A minibinder for the protein component of ribonuclease P

A phenylalanine projected from one of the target's helices, a turn away from a tyrosine, with a sheet beside it and many arginines around it. The target was the protein component of ribonuclease P from Xanthomonadaceae, and the binder had 73 residues, forming three helices and an acidic tail. Every structure and every effect on binding described here was predicted by computation, and none was measured.

The target sequence: MTPSAPARFPKTARVRLPAQYRRVFENARRVHHPAFTLHVAPPAETDAGATLGLAVSRKVDPHAVGRNRIKRVLRDAFRRHRALMAARALVVVAKPAAGKLDNAALASAFLDTLRRAGALPRPDATGTMRGDSLPQHPGPRDRPDMSTPE

The starting binder: GSEEYMEELKDVYIRTIKRMQRKGIDVGINKSPDDMSAKESYAVMKRLMDEKPKEAAKEMEEVLNGDDDDDDQ

Computed backbone of the complex, before any changes:
């Protein structure tokens, strides 16, 4: 029996999760949204990429299916954008308002919060950011505001 | 702000501690986890992460990254 995708590297994930959690509460930056609070801390390892933990309490939804909907939407948005994200330890704590958002609104709010936190680049990299029409060879560039693990 | 945030983390901590107790791990408390305040649950969880890091990490990962069950009602 093979581990699932999130547990394919269970030893590494377990070690990083405790260090990330402790780091979040000792020196984390908080970025607020009406639906949740994003806690941002440096990564446990510089080459591990971004990591995510989710706290969705019964005050948000008393039923597991509702809490799991929120978790699934946020995990999916995270997975789809992780390659573009700065390496940060992220913990999302949902607020009761999150229970009232549909899937699209949840995902949009989460991505907006990641951008305000500097964890995800803004979508202004569409080739018009230089003022030229053909940005063929500046090459790929990381945004400076979130390209370094710090 | 902070009170609501701590109450949400209280639930994560309490569920983690209960999972450890169900696995037979001595968590060093003299009352039911359900009777702990948010401050108490944080202090216990922090101590468990220092004393039993592998066990605490495993159970917290299940709480944070796993799906919830109906017995959370």
């Amino acid at each position: 029996m093979t581990p699932s995708a999130p547990a394919r590297f269970p030893k590494t994930a377990r070690v990083r999760l405790p260090a990330q959690y402790r780091r979040v509460f000792e020196n984390a930056r908080r970025v607020h949204h009406p639906a949740f609070t994003l806690h941002v801390a440096p990564p446990a390892e510089t080459d591990a990429g971004a990591t995510l933990g989710l706290a969705v309490s019964r005050k948000v939804d008393p039923h597991a299916v509702g809490r799991n909907r929120i978790k699934r939407v946020l995990r999916d948005a995270f997975r789809r954008h992780r390659a573009l994200m700065a390496a940060r330890a992220l913990v999302v704590v949902a607020k009761p308002a999150a229970g009232k958002l549909d899937n699209a609104a949840l995902a949009s709010a989460f991505l907006d919060t990641l951008r305000r936190a500097g964890a995800l680049p803004r979508p202004d990299a569409t080739g018009t950011m230089r003022g030229d029409s053909l940005p063929q060879h500046p090459g790929p560039r990381d945004r400076p505001d979130m390209s370094t693990p710090e | 702000g902070s009170e609501e945030y701590m109450e949400e983390l209280k639930d994560v901590y309490i569920r983690t501690i209960k999972r450890m107790q169900r696995k037979g791990i001595d968590v060093g408390i003299n009352k039911s986890p359900d009777d702990m305040s948010a401050k108490e649950s944080y202090a216990v969880m922090k101590r468990l992460m220092d004393e039993k890091p592998k066990e605490a990490a495993k159970e917290m990962e299940e709480v944070l990254n796993g799906d919830d069950d109906d017995d959370d009602q």

At the outset, the binder's first helix lay against that phenylalanine, F25, and the target's sheet. Its second and third helices met the tyrosine, Y21, and its tail reached the target's R67, K71 and R75. A script made replacements in the binder, always starting from the best design so far, the parent sequence.

The first variant combined M49→R, L64→D and Q73→W, and its predicted affinity was lower. Binder M49 had rested against target Y21, and binder L64 against target Y21, L54 and A55, while Q73 in the tail only grazed target R58. The variant could not be placed reliably, so its contacts were unknown. Putting charges at two nonpolar contacts was a plausible cause, and the parent sequence stayed.

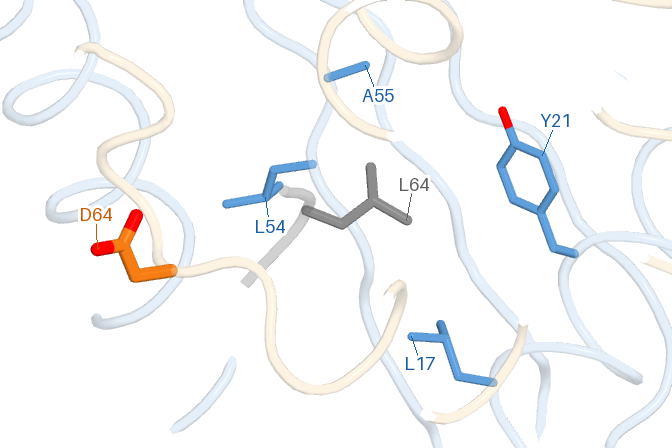
L64→D is laid onto the earlier pose near target L17, Y21, L54 and A55, with the old side chain gray, the new one orange and target residues blue. Each close-up shows one of several predicted models, with close polar atoms joined by dashes; only those that persist from model to model count as bonds in the text.

Y5→M with L9→Y left computed binding about level. The methionine stayed against target F25 and reached R30, but lacked the old tyrosine's hydrogen bond to target H39. The new tyrosine at position 9 met target V91 and V93 in place of F25. Gains and losses may have cancelled, and neither replacement was kept.

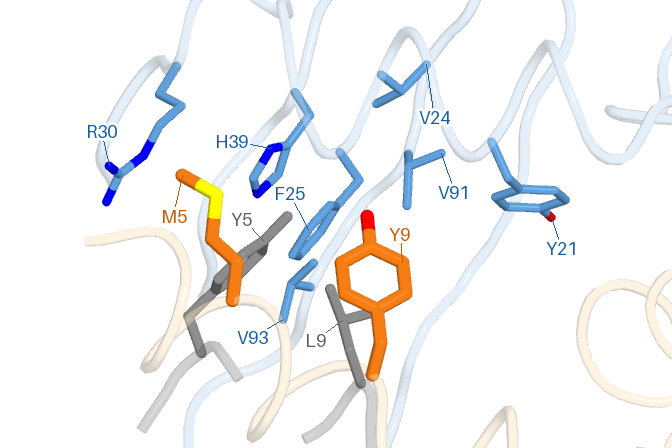
Y5→M and L9→Y are shown with target F25, R30, H39, V91 and V93.

The variant with D11→G and L64→V came out behind in the prediction. No trustworthy pose emerged. Glycine removed the side chain that had touched target S57 and paired with R58, and it tends to loosen helices. Valine has less reach than leucine toward target Y21, L54 and A55, so either replacement could have been responsible.

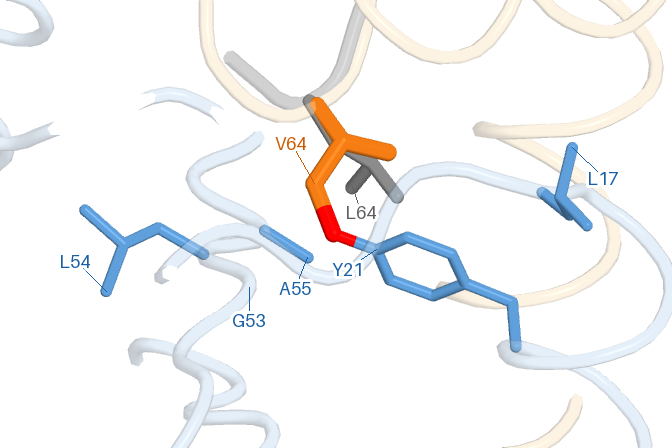
L64→V is shown with target Y21, G53, L54 and A55.

D50→E, A57→M and N65→E together made no real difference to predicted affinity. Binder position 50 lost its salt bridge to target R22, and M57 lay against target R16 and L17 instead of P18. Binder E65 gained contact with target F9 and a salt bridge to R14. The pose also shifted, drawing binder L64 away from target A55. This looked like an even trade, and the parent sequence was retained.

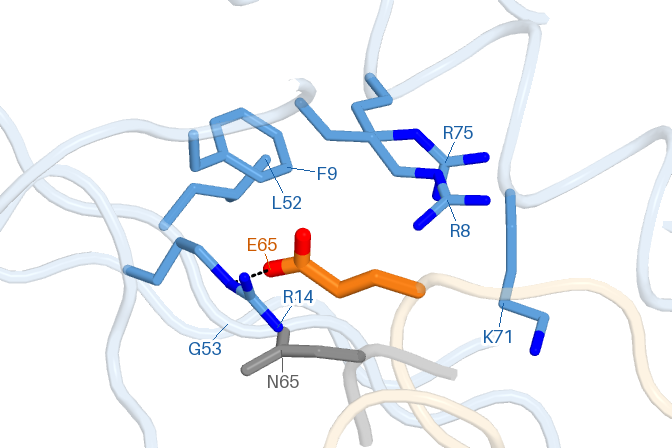
N65→E is shown with target F9, R14 and R75.

With Y13→Q and T16→V, the prediction was again essentially unchanged. Position 13 only brushed target F25 with either side chain, and position 16 made no lasting contact, which probably explained the indifference. A few contacts appeared elsewhere, including binder Y42 against target F25, but the variant was not adopted.

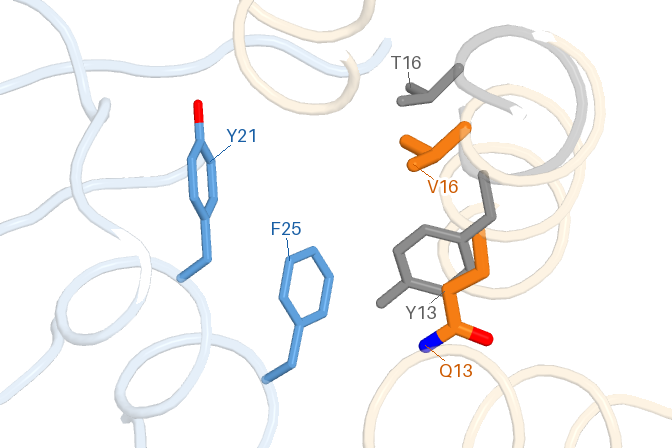
Y13→Q and T16→V are shown with target Y21 and F25.

A variant carrying E8→K, L9→Y and Q73→R was expected to be a weaker binder. Its placement was too uncertain to interpret. Binder E8 had lain against target V93, L9 against F25, and Q73 near R58. Since L9→Y had been tolerated in another combination, suspicion fell on adding positive charge opposite an already basic surface, though this was not isolated.

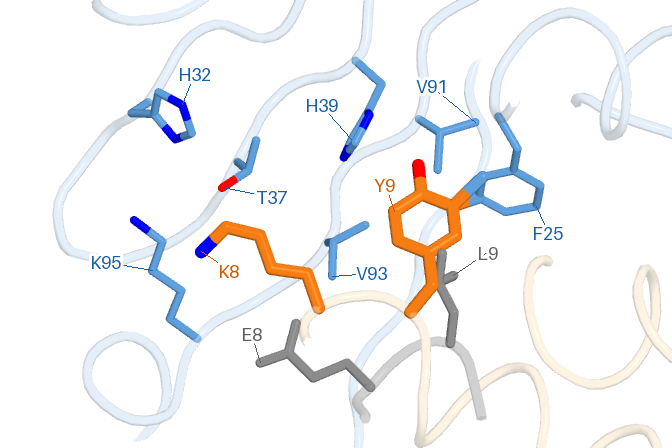
L9→Y and E8→K are shown with target F25, H39, V91 and V93.

Next came K46→M and M49→L, and computed binding went up sharply. Binder K46 had made no consistent contact, whereas methionine lay against target F25 and E26. At position 49, methionine had met only target Y21, but leucine fitted against P18, Y21 and F25. Binder Y42 also reached target F25. The likely benefit was fuller nonpolar cover for the target's aromatic helix face, and both replacements entered the parent sequence.

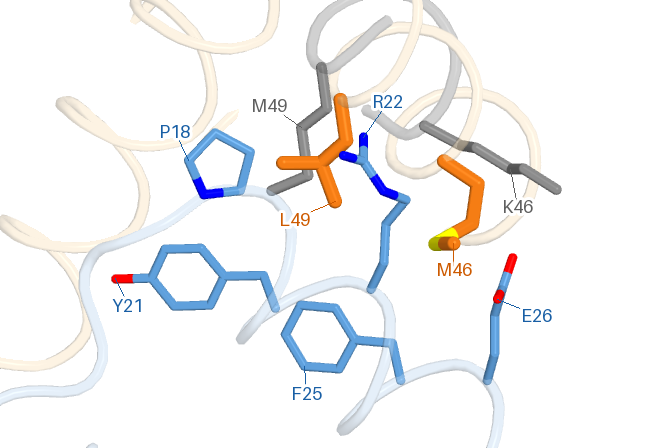
M49→L and K46→M are shown with target P18, Y21, F25 and E26.

Combining M46→K with E61→D gave a variant that was inferior by the score. The restored lysine left target F25 and hardly reached E26. Binder D61 kept the salt bridge to target R14 and the backbone hydrogen bond to Y21, but lost contact with R16. The result fitted a useful role for M46, although the shorter acid could have contributed.

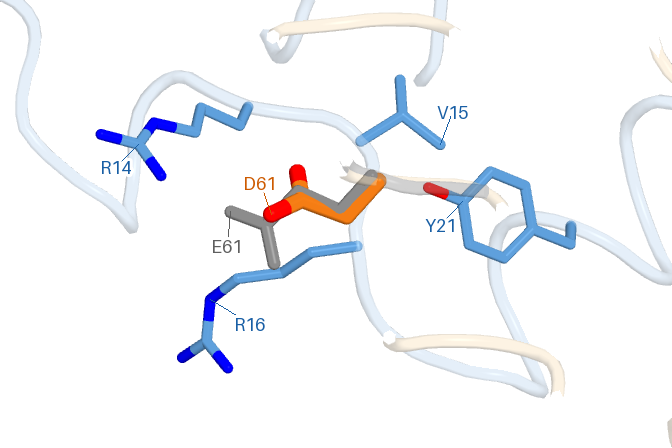
E61→D is shown with target R14, V15, R16 and Y21.

Predicted affinity was also lower for Y42→M with N65→W. Binder position 42 lost its contact with target F25. The tryptophan spread across target F9, R14, L52, G53, L54 and R75, but the pose shifted, separating binder Y13 from target F25 and binder L9 from target V93. A large new contact had perhaps come at the expense of the existing fit.

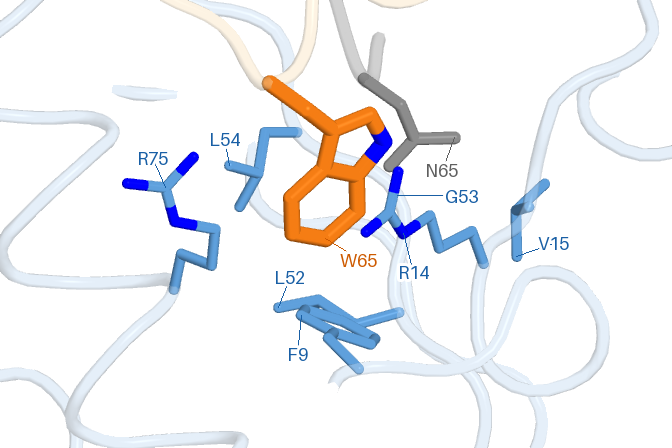
N65→W is shown with target F9, R14, L52, L54 and R75.

D11→S and Y13→F produced a near tie in the prediction. Serine made only a faint contact with target S57, where aspartate had rested, and phenylalanine met target F25 just as tyrosine had. Neither the charge nor the hydroxyl seemed essential here, and the parent sequence stood.

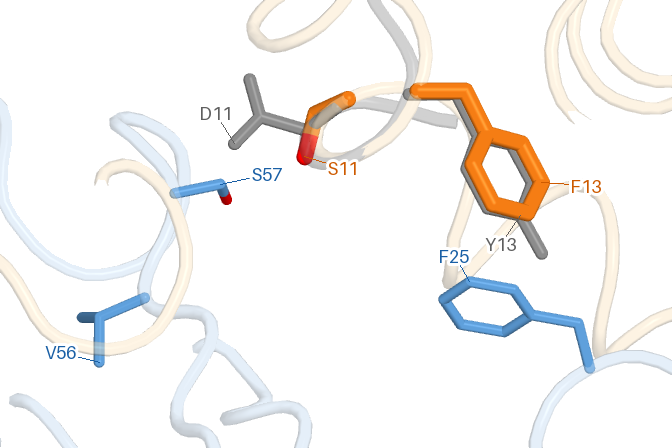
Y13→F and D11→S are shown with target F25, V56 and S57.

Computed binding went down steeply with E8→W, Y13→F and A57→V. Binder position 8 left target V93, and its tryptophan settled against Y21, F25 and A55 in a shifted pose. Binder F13 lost target F25, while V57 lost the alanine's contacts with target P18 and Y21. Because Y13→F had just been tolerated, added bulk at position 8 or 57 was the likelier cause.

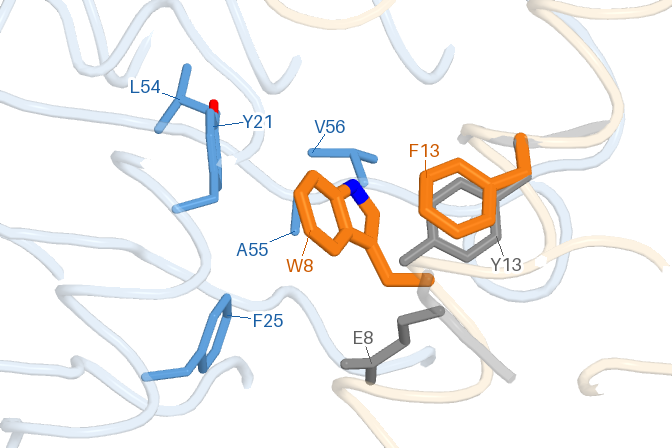
E8→W and Y13→F are shown with target Y21, F25 and A55, the old binder laid onto the new pose.

In the tail, D67→Y with D68→S came out behind in the prediction. Binder D67 had rested against target N68, which the tyrosine scarcely reached. Binder D68 had formed salt bridges to target R67 and K71, whereas serine kept only a backbone hydrogen bond to N68. Removing acids from this basic patch probably cost electrostatic attraction.

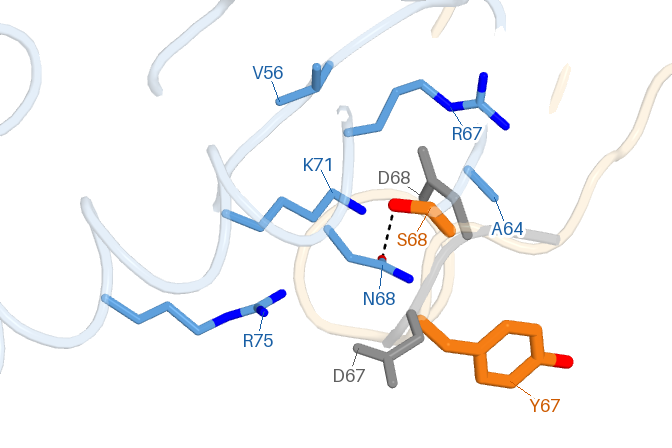
D68→S and D67→Y are shown with target A64, R67, N68 and K71.

E7→D paired with D68→S was expected to be a much weaker binder. The shorter acid at position 7 lost a salt bridge to target K59, and this time S68 held no contact at all. New salt bridges formed elsewhere, but binder Y42 came away from target F25. Both variants containing S68 had fallen behind, pointing toward the aspartate's value without proving it.

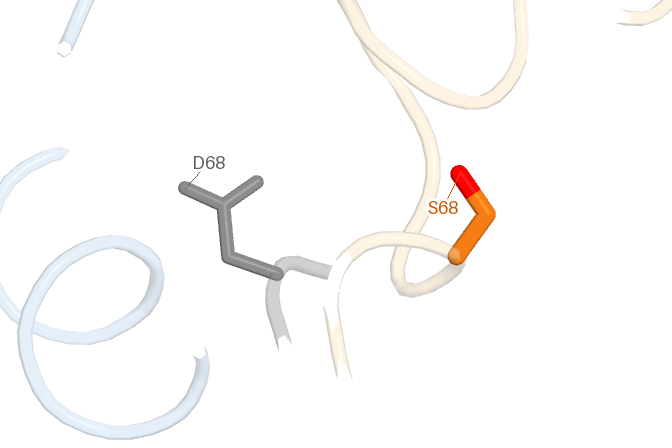
D68→S is shown with the old binder laid onto the new pose and no target residue near enough to draw.

With E61→R and E62→N, predicted affinity was lower. Binder position 62 made no stable contact before or after. At position 61, the backbone hydrogen bond to target Y21 survived, but the salt bridge to target R14 gave way to two positive charges side by side. That repulsion was the most natural explanation.

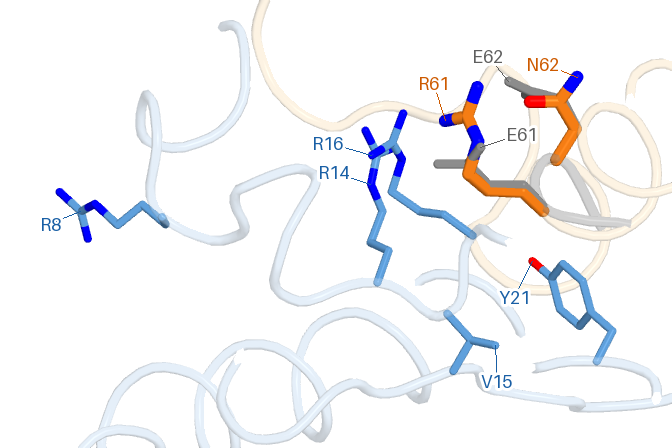
E61→R and E62→N are shown with target R14, R16 and Y21.

The variant with G1→Q and L9→F was superior by the score. Glutamine gave the binder's previously unengaged first residue a hydrogen bond to the backbone of target E26. Phenylalanine kept the leucine's contacts with target F25, H39 and V93 and added V24 and V91, apparently filling the space between the target's helix and sheet more completely. Either could have helped, and both were carried forward.

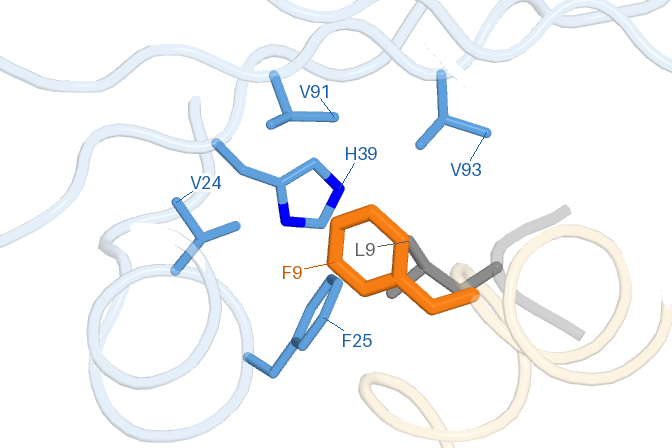
L9→F is shown with target V24, F25, H39, V91 and V93.

Y5→M, Y13→F and E61→D together came out ahead in the prediction and joined the parent sequence. Binder M5 kept target F25 but gave up the tyrosine's backbone hydrogen bonds from its side chain and its contacts with target R30 and H39. Binder F13 stayed against target F25, and D61 preserved the salt bridge to target R14. Binder E8 gained a salt bridge to target R30, perhaps using room the tyrosine had vacated. Otherwise the contacts explained little. Each replacement had appeared earlier in a variant that brought no gain, so context seemed to matter.

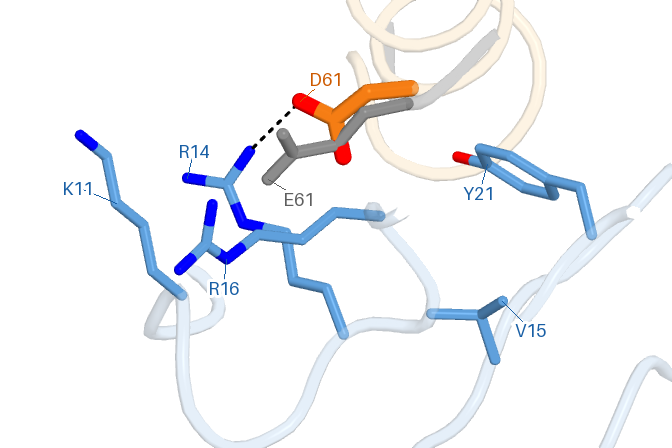
E61→D is shown with target R14, R16 and Y21.

M46→T with N65→Q sent computed binding down. Threonine lost target F25 and only skimmed R22, while the neighboring binder L49 lost target Y21 and F25. Binder Q65 stayed against target R14 but moved its hydrogen bond from the backbone of target V15 to that of L52. Thinner cover over the aromatic pair was a plausible reason.

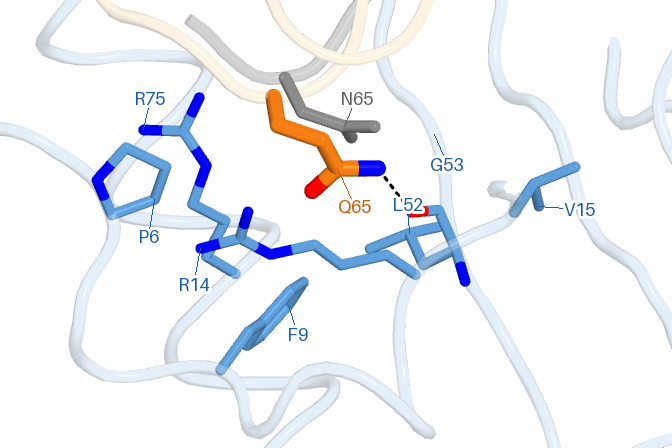
N65→Q is shown with target R14, V15, L52 and R75.

For M46→V and L64→I, predicted affinity was lower. Valine made no sustained contact, and binder L49 again lost target Y21. Isoleucine kept target Y21 and met G53 and L54, but lost A55 and the backbone hydrogen bond to L54. Both new side chains branch close to the backbone and may have fitted these helical positions less well.

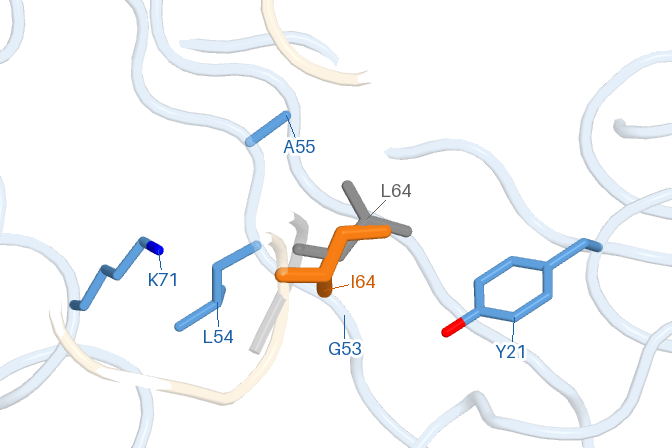
L64→I is shown with target Y21, G53, L54, A55 and K71.

The best design overall therefore carried G1→Q, Y5→M, L9→F, Y13→F, K46→M, M49→L and E61→D. It had a confidently modelled interface and was expected to be a much stronger binder than the starting design.

Its sequence: QSEEMMEEFKDVFIRTIKRMQRKGIDVGINKSPDDMSAKESYAVMMRLLDEKPKEAAKEMDEVLNGDDDDDDQ

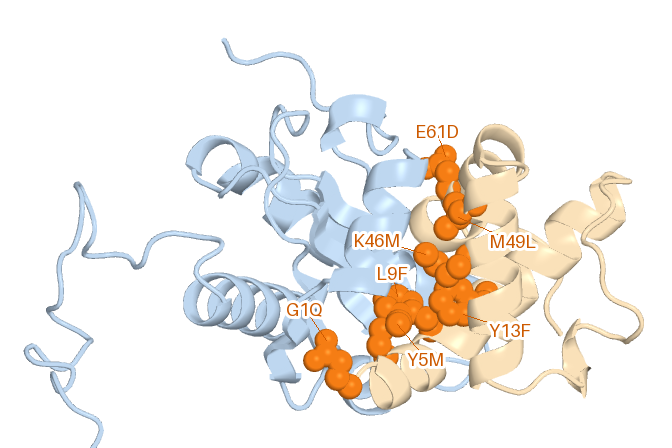
The whole final complex is shown with the target pale blue, the binder pale orange and the side chains that differ from the start as orange spheres.

For this target, the predictions favored nonpolar cover over Y21 and F25. Binder M46 and L49 supplied it in the largest predicted gain, with M5, F13, M60 and a small A57 around them. Binder F9 linked target F25 to the sheet, and binder L64 lay between target Y21 and A55. Around this core, they favored acids facing basic residues: binder E4 and E8 at target R30, either acid at position 61 opposite target R14, and binder D67 and D68 at target R75, R67 and K71.

The predictions argued against lysine, threonine or valine at binder position 46, against aspartate, valine or isoleucine at 64, against positive charge at 8, 49 or 61, and against serine at 68. Tryptophan at 8 or 65 came with a displaced pose and lower predicted affinity. Because every variant combined several replacements, these preferences for individual positions remained inferences.